A tyrosine sits at the very end of a helix in a bacterial HIT family protein. That helix and the neighboring strands form the site for the antibody Fv followed here. All structures and binding effects are computed, not measured, and could be mistaken.

The target: MNDFYCEQVIPGKVKVEIIFETDEVMAFYHTDPFWEKHVVIISKAHIDSLSSYPNTAKLNFDFFEAIRLVTKMFEENYGGCRISSNIGSYQSSKHLHWYVHYGARLRAENGERIKM

The starting antibody: VH: QVQLVQSGAEVKKPGASVKVSCKASGYTFTDYTAHWVRQAPGQGLEWMGTIFPKNGITNYAQKFQGRVSMTRDTSTSTVYMELSSLRYEDTAVYYCARYYFTIRRVRKGFGLTIDNYWGQGTLVTVSS VL: QSVLTQPASVSGSPGQSITISCTGTSSEVVSLNDVSWYQQHPGKAPKLMIYEVSNRPSGVSSRFSGSKSGNTASLTISGLQAEDEADYYCFSLASSNTYVFGGGTKLTVL

Computed backbone of the complex, before any changes:
């Protein structure tokens, strides 16, 4: 299973700036952002994507609390944001995540820098 | 240390325009929301508008729609407020204020925290 | 013209607690869910004392607290001190992306 978050981020092999954390979820600034401002919110447990979401009360609350705070921060600081989650063939790593993002796209989906 | 330094006092005639600057120093100019607030002598605070320096989006109080323009220059870390068609009642001290919200651990989990900074104020006097 | 109504003045003695109110004229215009409170001494820029109803910025004394009930936000100052004598303003989102200050309250410490 290719799971960058379980293998590298959660065990601390890739250092990230954590801005929200519970037993169930964590949120952090993306270290190589796709947009000018890019926060990632992930489950700590391995969950493939939103389509396999276990719908448990604690996970629901923790995800939506992280989403609520991060989107509020983006709205206050930048005037707005978009939120997305990649599912299935759109995932390069099979791990449930939300992107909260603002600004110009900096990287193509293949990882290449977009013309500045 | 974030510092906001505003341009100096101005004296203008009715009908003229004034452009007040507010230069930021410190980290990440574009991460701080900017507000413009004025205070006429002996009066309360009056919100004029907001600019988000990252994208330049502005929101103005209805009272100033059509007379106010807020802009920024990210290369100099400066925001501007221009007020046109000046009247005697526009005599006031004009403040810029910057806000930045972050998520931090607080007593009961996580919450929004704020960094808030004010410029020293710029007196604009409208007189004949 | 302000949609936020504050009393013009309040007074108290050192050591007392006082409360300054800020009432919105309509919940459709001002919800007060994001209300902030500013302190202003004469000749100085305002200082943020409370944000998001009840949160204190770093460096603000715990003697200052905020609350909200219905259309009314409240700033409470406990253990009143001479330096608390100032003007106090509530500040809140008035409509989508526009803001308003209350008319201000002069606090006198006797």
């Amino acid at each position: 299973m290719n799971d960058f978050y379980c293998e590298q981020v959660i065990p601390g092999k890739v250092k990230v700036e954590i801005i929200f954390e519970t037993d169930e979820v964590m949120a952090f600034y993306h270290t190589d952002p796709f947009w000018e401002k890019h926060v990632v919110i992930i489950s700590k447990a391995h969950i493939d994507s939103l389509s396999s979401y276990p719908n448990t009360a604690k996970l629901n609350f923790d995800f939506f609390e992280a989403i609520r705070l991060v989107t509020k921060m983006f709205e206050e600081n930048y005037g707005g944001c978009r939120i997305s989650s990649n599912i299935g063939s759109y995932q390069s790593s099979k791990h449930l995540h939300w992107y909260v993002h603002y600004g110009a796209r900096l990287r193509a989906e293949n990882g290449e820098r977009i013309k500045m | 240390q974030v510092q906001l330094v505003q341009s100096g006092a101005e004296v203008k005639k009715p009908g003229a325009s004034v452009k007040v600057s507010c230069k930021a120093s410190g980290y990440t100019f574009t991460d701080y929301t900017a507000h413009w607030v004025r205070q006429a002598p002996g009066q309360g605070l009056e919100w004029m508008g907001t600019i988000f320096p990252k994208n330049g989006i502005t929101n103005y109080a209805q009272k100033f729609q059509g007379r106010v323009s807020m802009t920024r220059d990210t290369s100099t870390s400066t925001v501007y407020m221009e007020l046109s068609s000046l009247r005697y009642e526009d005599t006031a001290v004009y403040y810029c204020a910057r806000y930045y919200f972050t998520i931090r651990r607080v007593r009961k989990g996580f919450g929004l925290t704020i960094d808030n900074y004010w410029g020293q104020g710029t007196l604009v006097t409208v007189s004949s | 013209q302000s949609v936020l109504t504050q009393p013009a003045s309040v007074s108290g003695s050192p050591g007392q607690s006082i409360t300054i109110s800020c009432t919105g004229t309509s919940s459709e215009v001002v919800s007060l869910n994001d209300v902030s409170w500013y302190q202003q001494h004469p000749g100085k820029a305002p200082k943020l004392m409370i944000y998001e109803v009840s949160n204190r910025p770093s460096g603000v004394s715990s003697r200052f607290s905020g609350s909200k009930s219905g259309n009314t936000a409240s700033l409470t100052i406990s253990g009143l001190q001479a330096e608390d004598e100032a003007d106090y303003y509530c500040f809140s989102l008035a409509s989508s992306n526009t803001y308003v200050f209350g008319g201000g309250t002069k606090l006198t410490v006797l």

HC and LC mark the antibody's heavy and light chains, each numbered sequentially; unmarked residues are the target's. Each variant is built on, and compared with, the best design so far.

Q: In CDR-H2, HC Pro53 makes no steady contact, while HC Lys54 forms a salt bridge with Glu36 and rests on Tyr102. Does HC P53I+K54N bind more strongly or more weakly?

A: More strongly, by prediction, so both edits stay. HC Asn54 trades those contacts for Tyr78, the helix's closing tyrosine, and HC Ile53 stays clear. The salt bridge seems dispensable.

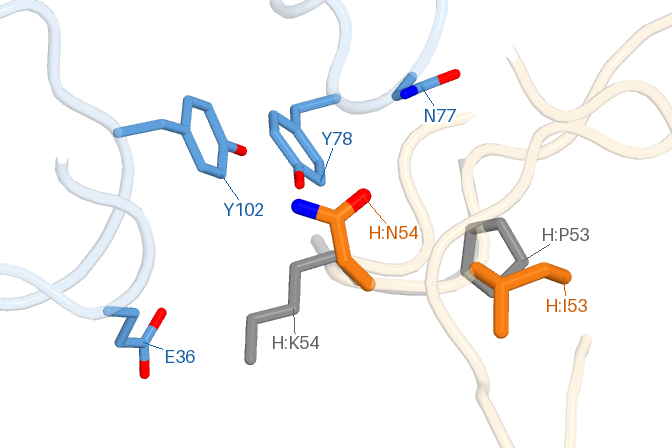
HC K54N and P53I near Glu36, Tyr78 and Tyr102, with old side chains gray, new ones orange and target residues blue. In every panel, a dashed line is a polar contact in that particular model; the text counts only contacts that most of the models share.

Q: HC Tyr32 grazes Asn77, and HC Phe110 in CDR-H3 lies against Ile19, Phe20 and Glu21. Would HC Y32A+F110Y disrupt binding?

A: No, predicted binding improves, and both are kept. HC Ala32 and HC Tyr110 touch the same residues as before, so contacts don't explain the gain.

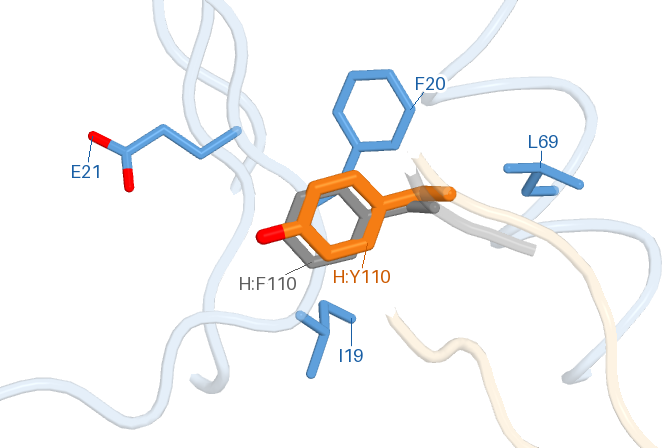
HC F110Y beside Ile19, Phe20 and Glu21.

Q: HC Tyr100 rests on Asn77. HC Phe101 leans on Glu76 and hydrogen-bonds to Asn77 through its backbone. LC Pro57 has no steady contact. What happens to binding with HC Y100R+F101W and LC P57Q?

A: It likely goes up, and all three carry forward. HC Trp101 keeps the old contacts, HC Arg100 only brushes Asn77, and LC Gln57 stays away. HC Leu112 also reaches Leu69. The larger ring may fit the helix better, though no edit is isolated.

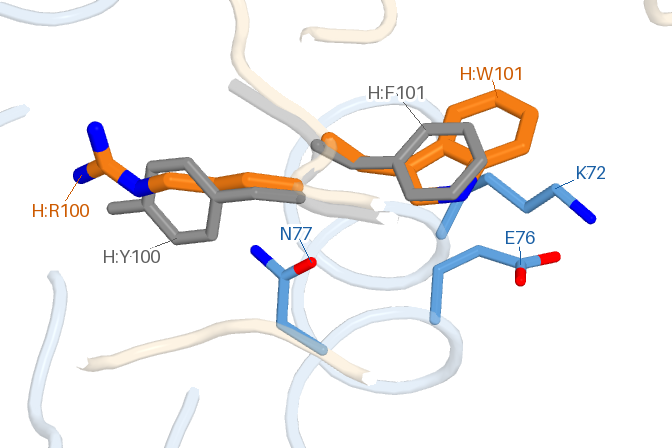
HC F101W and Y100R near Glu76 and Asn77.

Q: HC Asn54 touches Tyr78, HC Tyr110 covers Ile19 through Glu21, and HC Leu112 nestles against Leu69, Lys72 and Met73. Is binding preserved, improved or reduced following HC N54L+Y110F+L112R?

A: Sharply reduced in the model, so the edits are dropped. HC Leu54 adds Lys37 and Tyr102, and HC Phe110 shifts to Phe20, Thr22 and Leu69. The likeliest culprit is HC Arg112, which loses the hydrophobic packing and puts positive charge near Arg68.

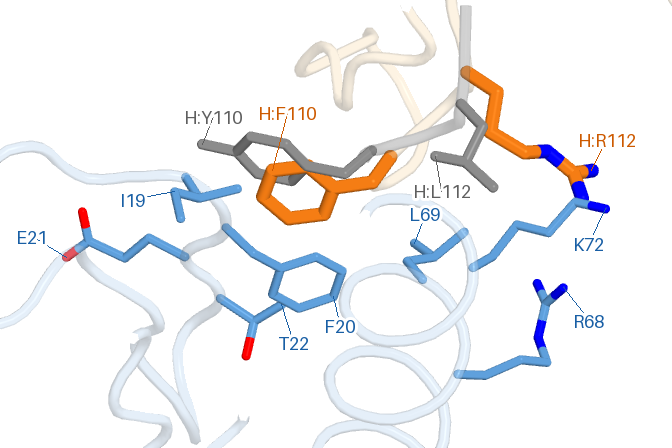
HC Y110F and L112R among Phe20, Arg68, Leu69 and Lys72.

Q: HC Phe52 spans Asn77, Tyr78 and Gly79, while HC Leu112 sits on Leu69, Lys72 and Met73. Is HC F52V+L112V a stronger or a weaker binder?

A: Much weaker, as computed, and it is discarded. HC Val52 reaches only Tyr78, and HC Val112 has no steady contact. Valine is hydrophobic but apparently too short.

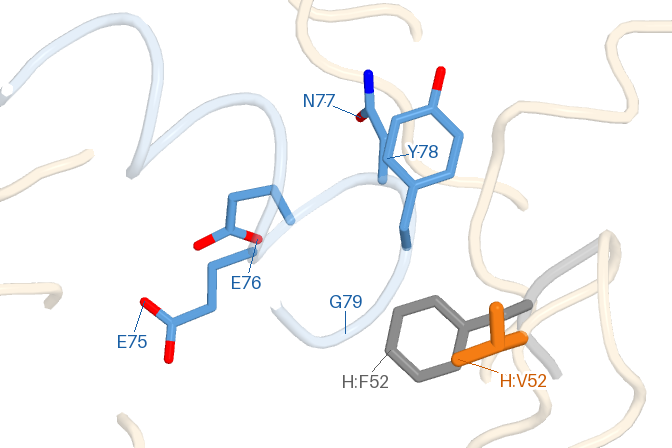
HC F52V beside Asn77, Tyr78 and Gly79.

Q: HC Tyr99 skims Asn77, and HC Tyr110 lies along Ile19, Phe20 and Glu21. Would HC Y99F+Y110N disrupt binding?

A: Yes, predicted binding falls, and neither edit stays. HC Phe99 still skims Asn77. HC Asn110 keeps Phe20 and hydrogen-bonds to the Glu21 backbone, but loses Ile19. HC Arg105 gains a salt bridge to Glu21, yet these polar links seem not to replace a ring.

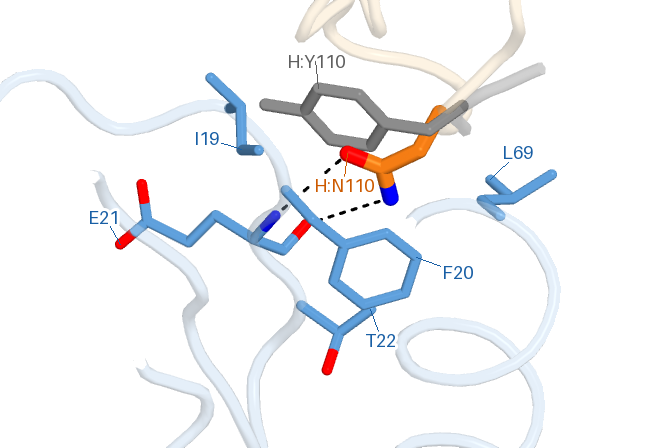
HC Y110N next to Ile19, Phe20 and Glu21.

Q: HC Phe52 covers Asn77 through Gly79, and HC Lys108 has no steady partner. What happens to binding with HC F52Y+K108G?

A: It likely stays put, as does the best design so far. HC Tyr52 covers the same residues and HC Gly108 touches nothing steadily, suggesting that either ring suits the helix end.

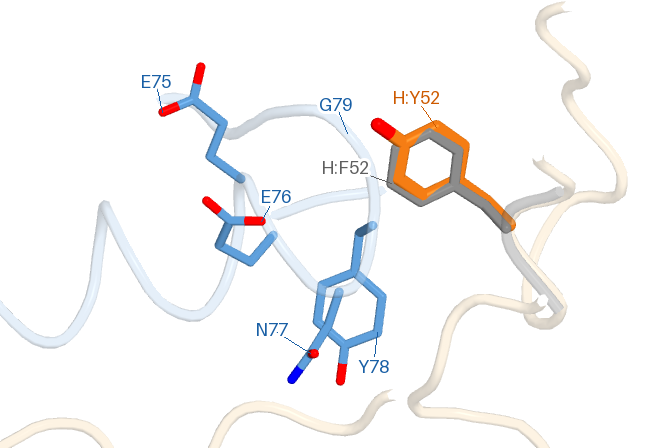
HC F52Y over Asn77, Tyr78 and Gly79.

Q: HC Trp101 rests on Glu76 and bonds to Asn77 by its backbone. LC Glu52 pairs with Lys72, close to the like-charged Glu76. Is binding preserved, improved or reduced following HC W101I and LC E52D?

A: Reduced, the model says, so both are set aside. LC Asp52 keeps the salt bridge and escapes Glu76. HC Ile101 adds Lys72 and Met73, but HC Leu112 loses Met73. Perhaps the branched side chain unsettles its neighbor.

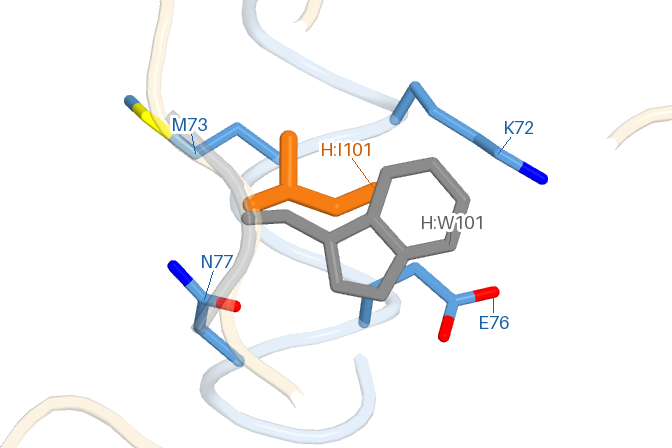
HC W101I near Lys72, Met73, Glu76 and Asn77.

Q: HC Tyr99 lightly touches Asn77, and HC Leu112 fits against Leu69, Lys72 and Met73. Stronger or weaker binding for HC Y99P+L112E?

A: Far weaker by prediction, and the pair is rejected. The model cannot place the antibody reliably, so new contacts are unknown. Proline may distort CDR-H3, and glutamate would bring charge to a largely greasy patch.

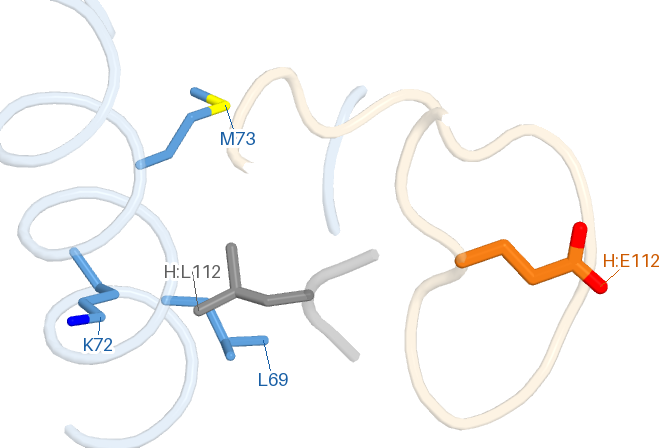
HC L112E laid onto the earlier design's pose, beside Leu69, Lys72 and Met73.

Q: In CDR-H1, HC Asp31 forms a salt bridge with Lys37 and both presses on and hydrogen-bonds to Tyr78. HC Phe52 caps Asn77 through Gly79. Would HC D31S+F52L disrupt binding?

A: Yes, computed binding declines, and the edits go. HC Ser31 merely grazes Asn77 and Tyr78, HC Leu52 keeps only Tyr78, and HC Asn55 loses its bond to the Tyr78 backbone. The hold on the helix end probably loosens from both edits.

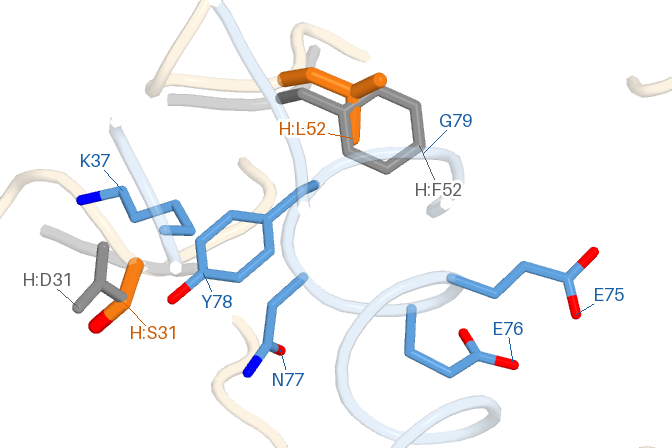
HC F52L and D31S around Lys37, Asn77, Tyr78 and Gly79.

Q: HC Phe52 lies over Asn77 through Gly79, and HC Asn54 touches Tyr78. What happens to binding with HC F52Y+N54G?

A: It likely holds level, and neither edit is adopted. HC Tyr52 again matches phenylalanine's contacts, while HC Gly54 lets go of Tyr78. The asparagine's contact was presumably worth little.

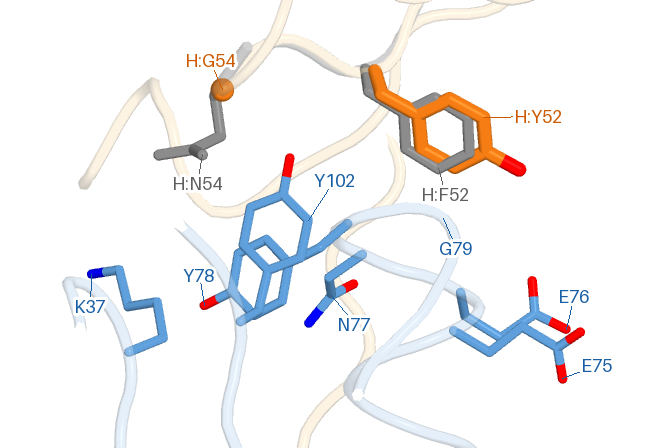
HC F52Y and N54G near Asn77, Tyr78 and Gly79.

Q: HC Asn54 meets Tyr78, and HC Thr102 brushes Met73. Is binding preserved, improved or reduced following HC N54L+T102V?

A: Improved in the prediction, making this the best design so far. HC Leu54 contacts Lys37, Tyr78 and Tyr102, while HC Val102 still only brushes Met73. New hydrogen bonds link HC Thr30 to Lys37, the HC Asp31 backbone to Asn77, and HC Tyr110 to the Glu21 backbone, though HC Tyr110 leaves Ile19. Leucine plausibly fills the space by the tyrosines, a benefit its earlier companions may have masked.

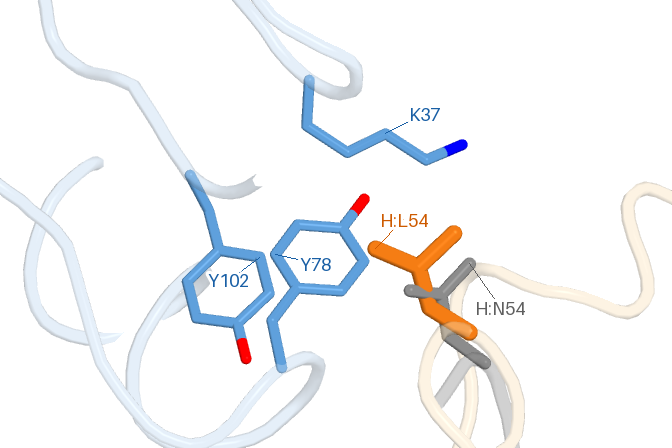
HC N54L among Lys37, Tyr78 and Tyr102.

Q: HC Ala32 grazes Asn77, and HC Ile103 sits among Ile19, Leu69, Val70 and Met73. Does HC A32S+I103M bind more strongly or more weakly?

A: Neither; the predictions are about equal, so nothing is carried forward. HC Ser32 still grazes Asn77, and HC Met103 trades Val70 for Phe20. This hydrophobic patch seems to accept either shape.

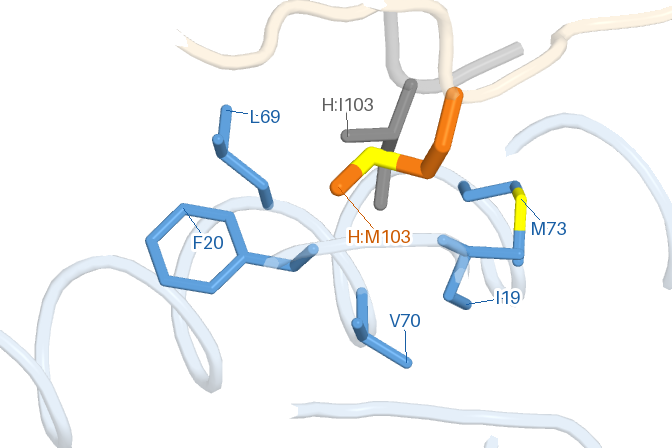
HC I103M among Ile19, Phe20, Leu69, Val70 and Met73.

Q: HC Trp101 contacts Glu76 and Asn77, while HC Tyr110 rests on Phe20 and bonds to the Glu21 backbone. Would HC W101L+Y110M disrupt binding?

A: Yes, severely in the model, and both are dropped. HC Leu101 adds Lys72 and Met73 as HC Leu112 loses Met73, echoing the isoleucine variant. HC Met110 keeps Phe20 but not the hydrogen bond. Losing either ring could be responsible.

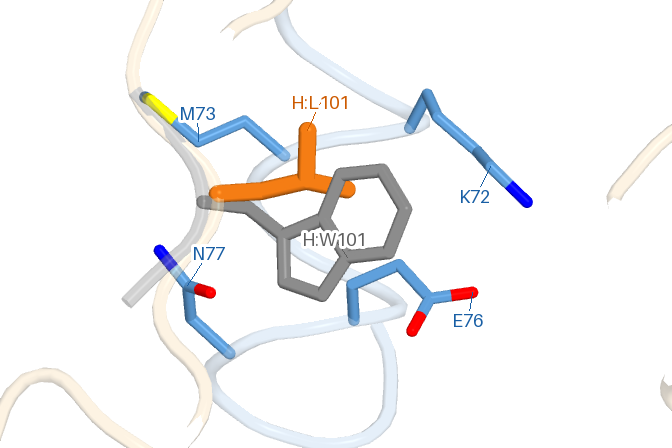
HC W101L beside Lys72, Met73, Glu76 and Asn77.

The best design overall carries HC Y32A+P53I+K54L+Y100R+F101W+T102V+F110Y and LC P57Q. It is predicted to bind far better than the start, with a confidently modelled interface.

Its sequence: VH: QVQLVQSGAEVKKPGASVKVSCKASGYTFTDATAHWVRQAPGQGLEWMGTIFILNGITNYAQKFQGRVSMTRDTSTSTVYMELSSLRYEDTAVYYCARYRWVIRRVRKGYGLTIDNYWGQGTLVTVSS VL: QSVLTQPASVSGSPGQSITISCTGTSSEVVSLNDVSWYQQHPGKAPKLMIYEVSNRQSGVSSRFSGSKSGNTASLTISGLQAEDEADYYCFSLASSNTYVFGGGTKLTVL

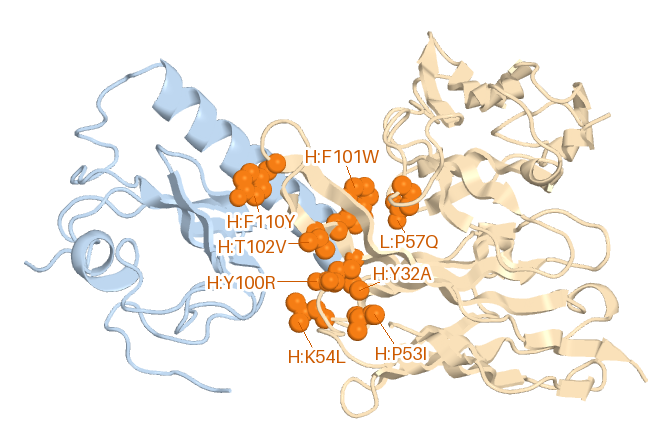
The final complex, target pale blue and antibody pale orange, with changed side chains as orange spheres.

What does this target want? Since the edits came in groups, each preference is an inference. Around Tyr78, the predictions favor an aromatic ring at HC 52, leucine at HC 54, aspartate at HC 31 to pair with Lys37, and hydrogen bonds from HC Asn55. Along the helix and adjoining strand, they favor tryptophan at HC 101, isoleucine or methionine at HC 103, tyrosine at HC 110 and leucine at HC 112, with an acidic LC 52 facing Lys72.

They disfavor charged or shortened side chains at HC 112, and giving up the rings at HC 52, 101 and 110, even when the replacement picks up new contacts.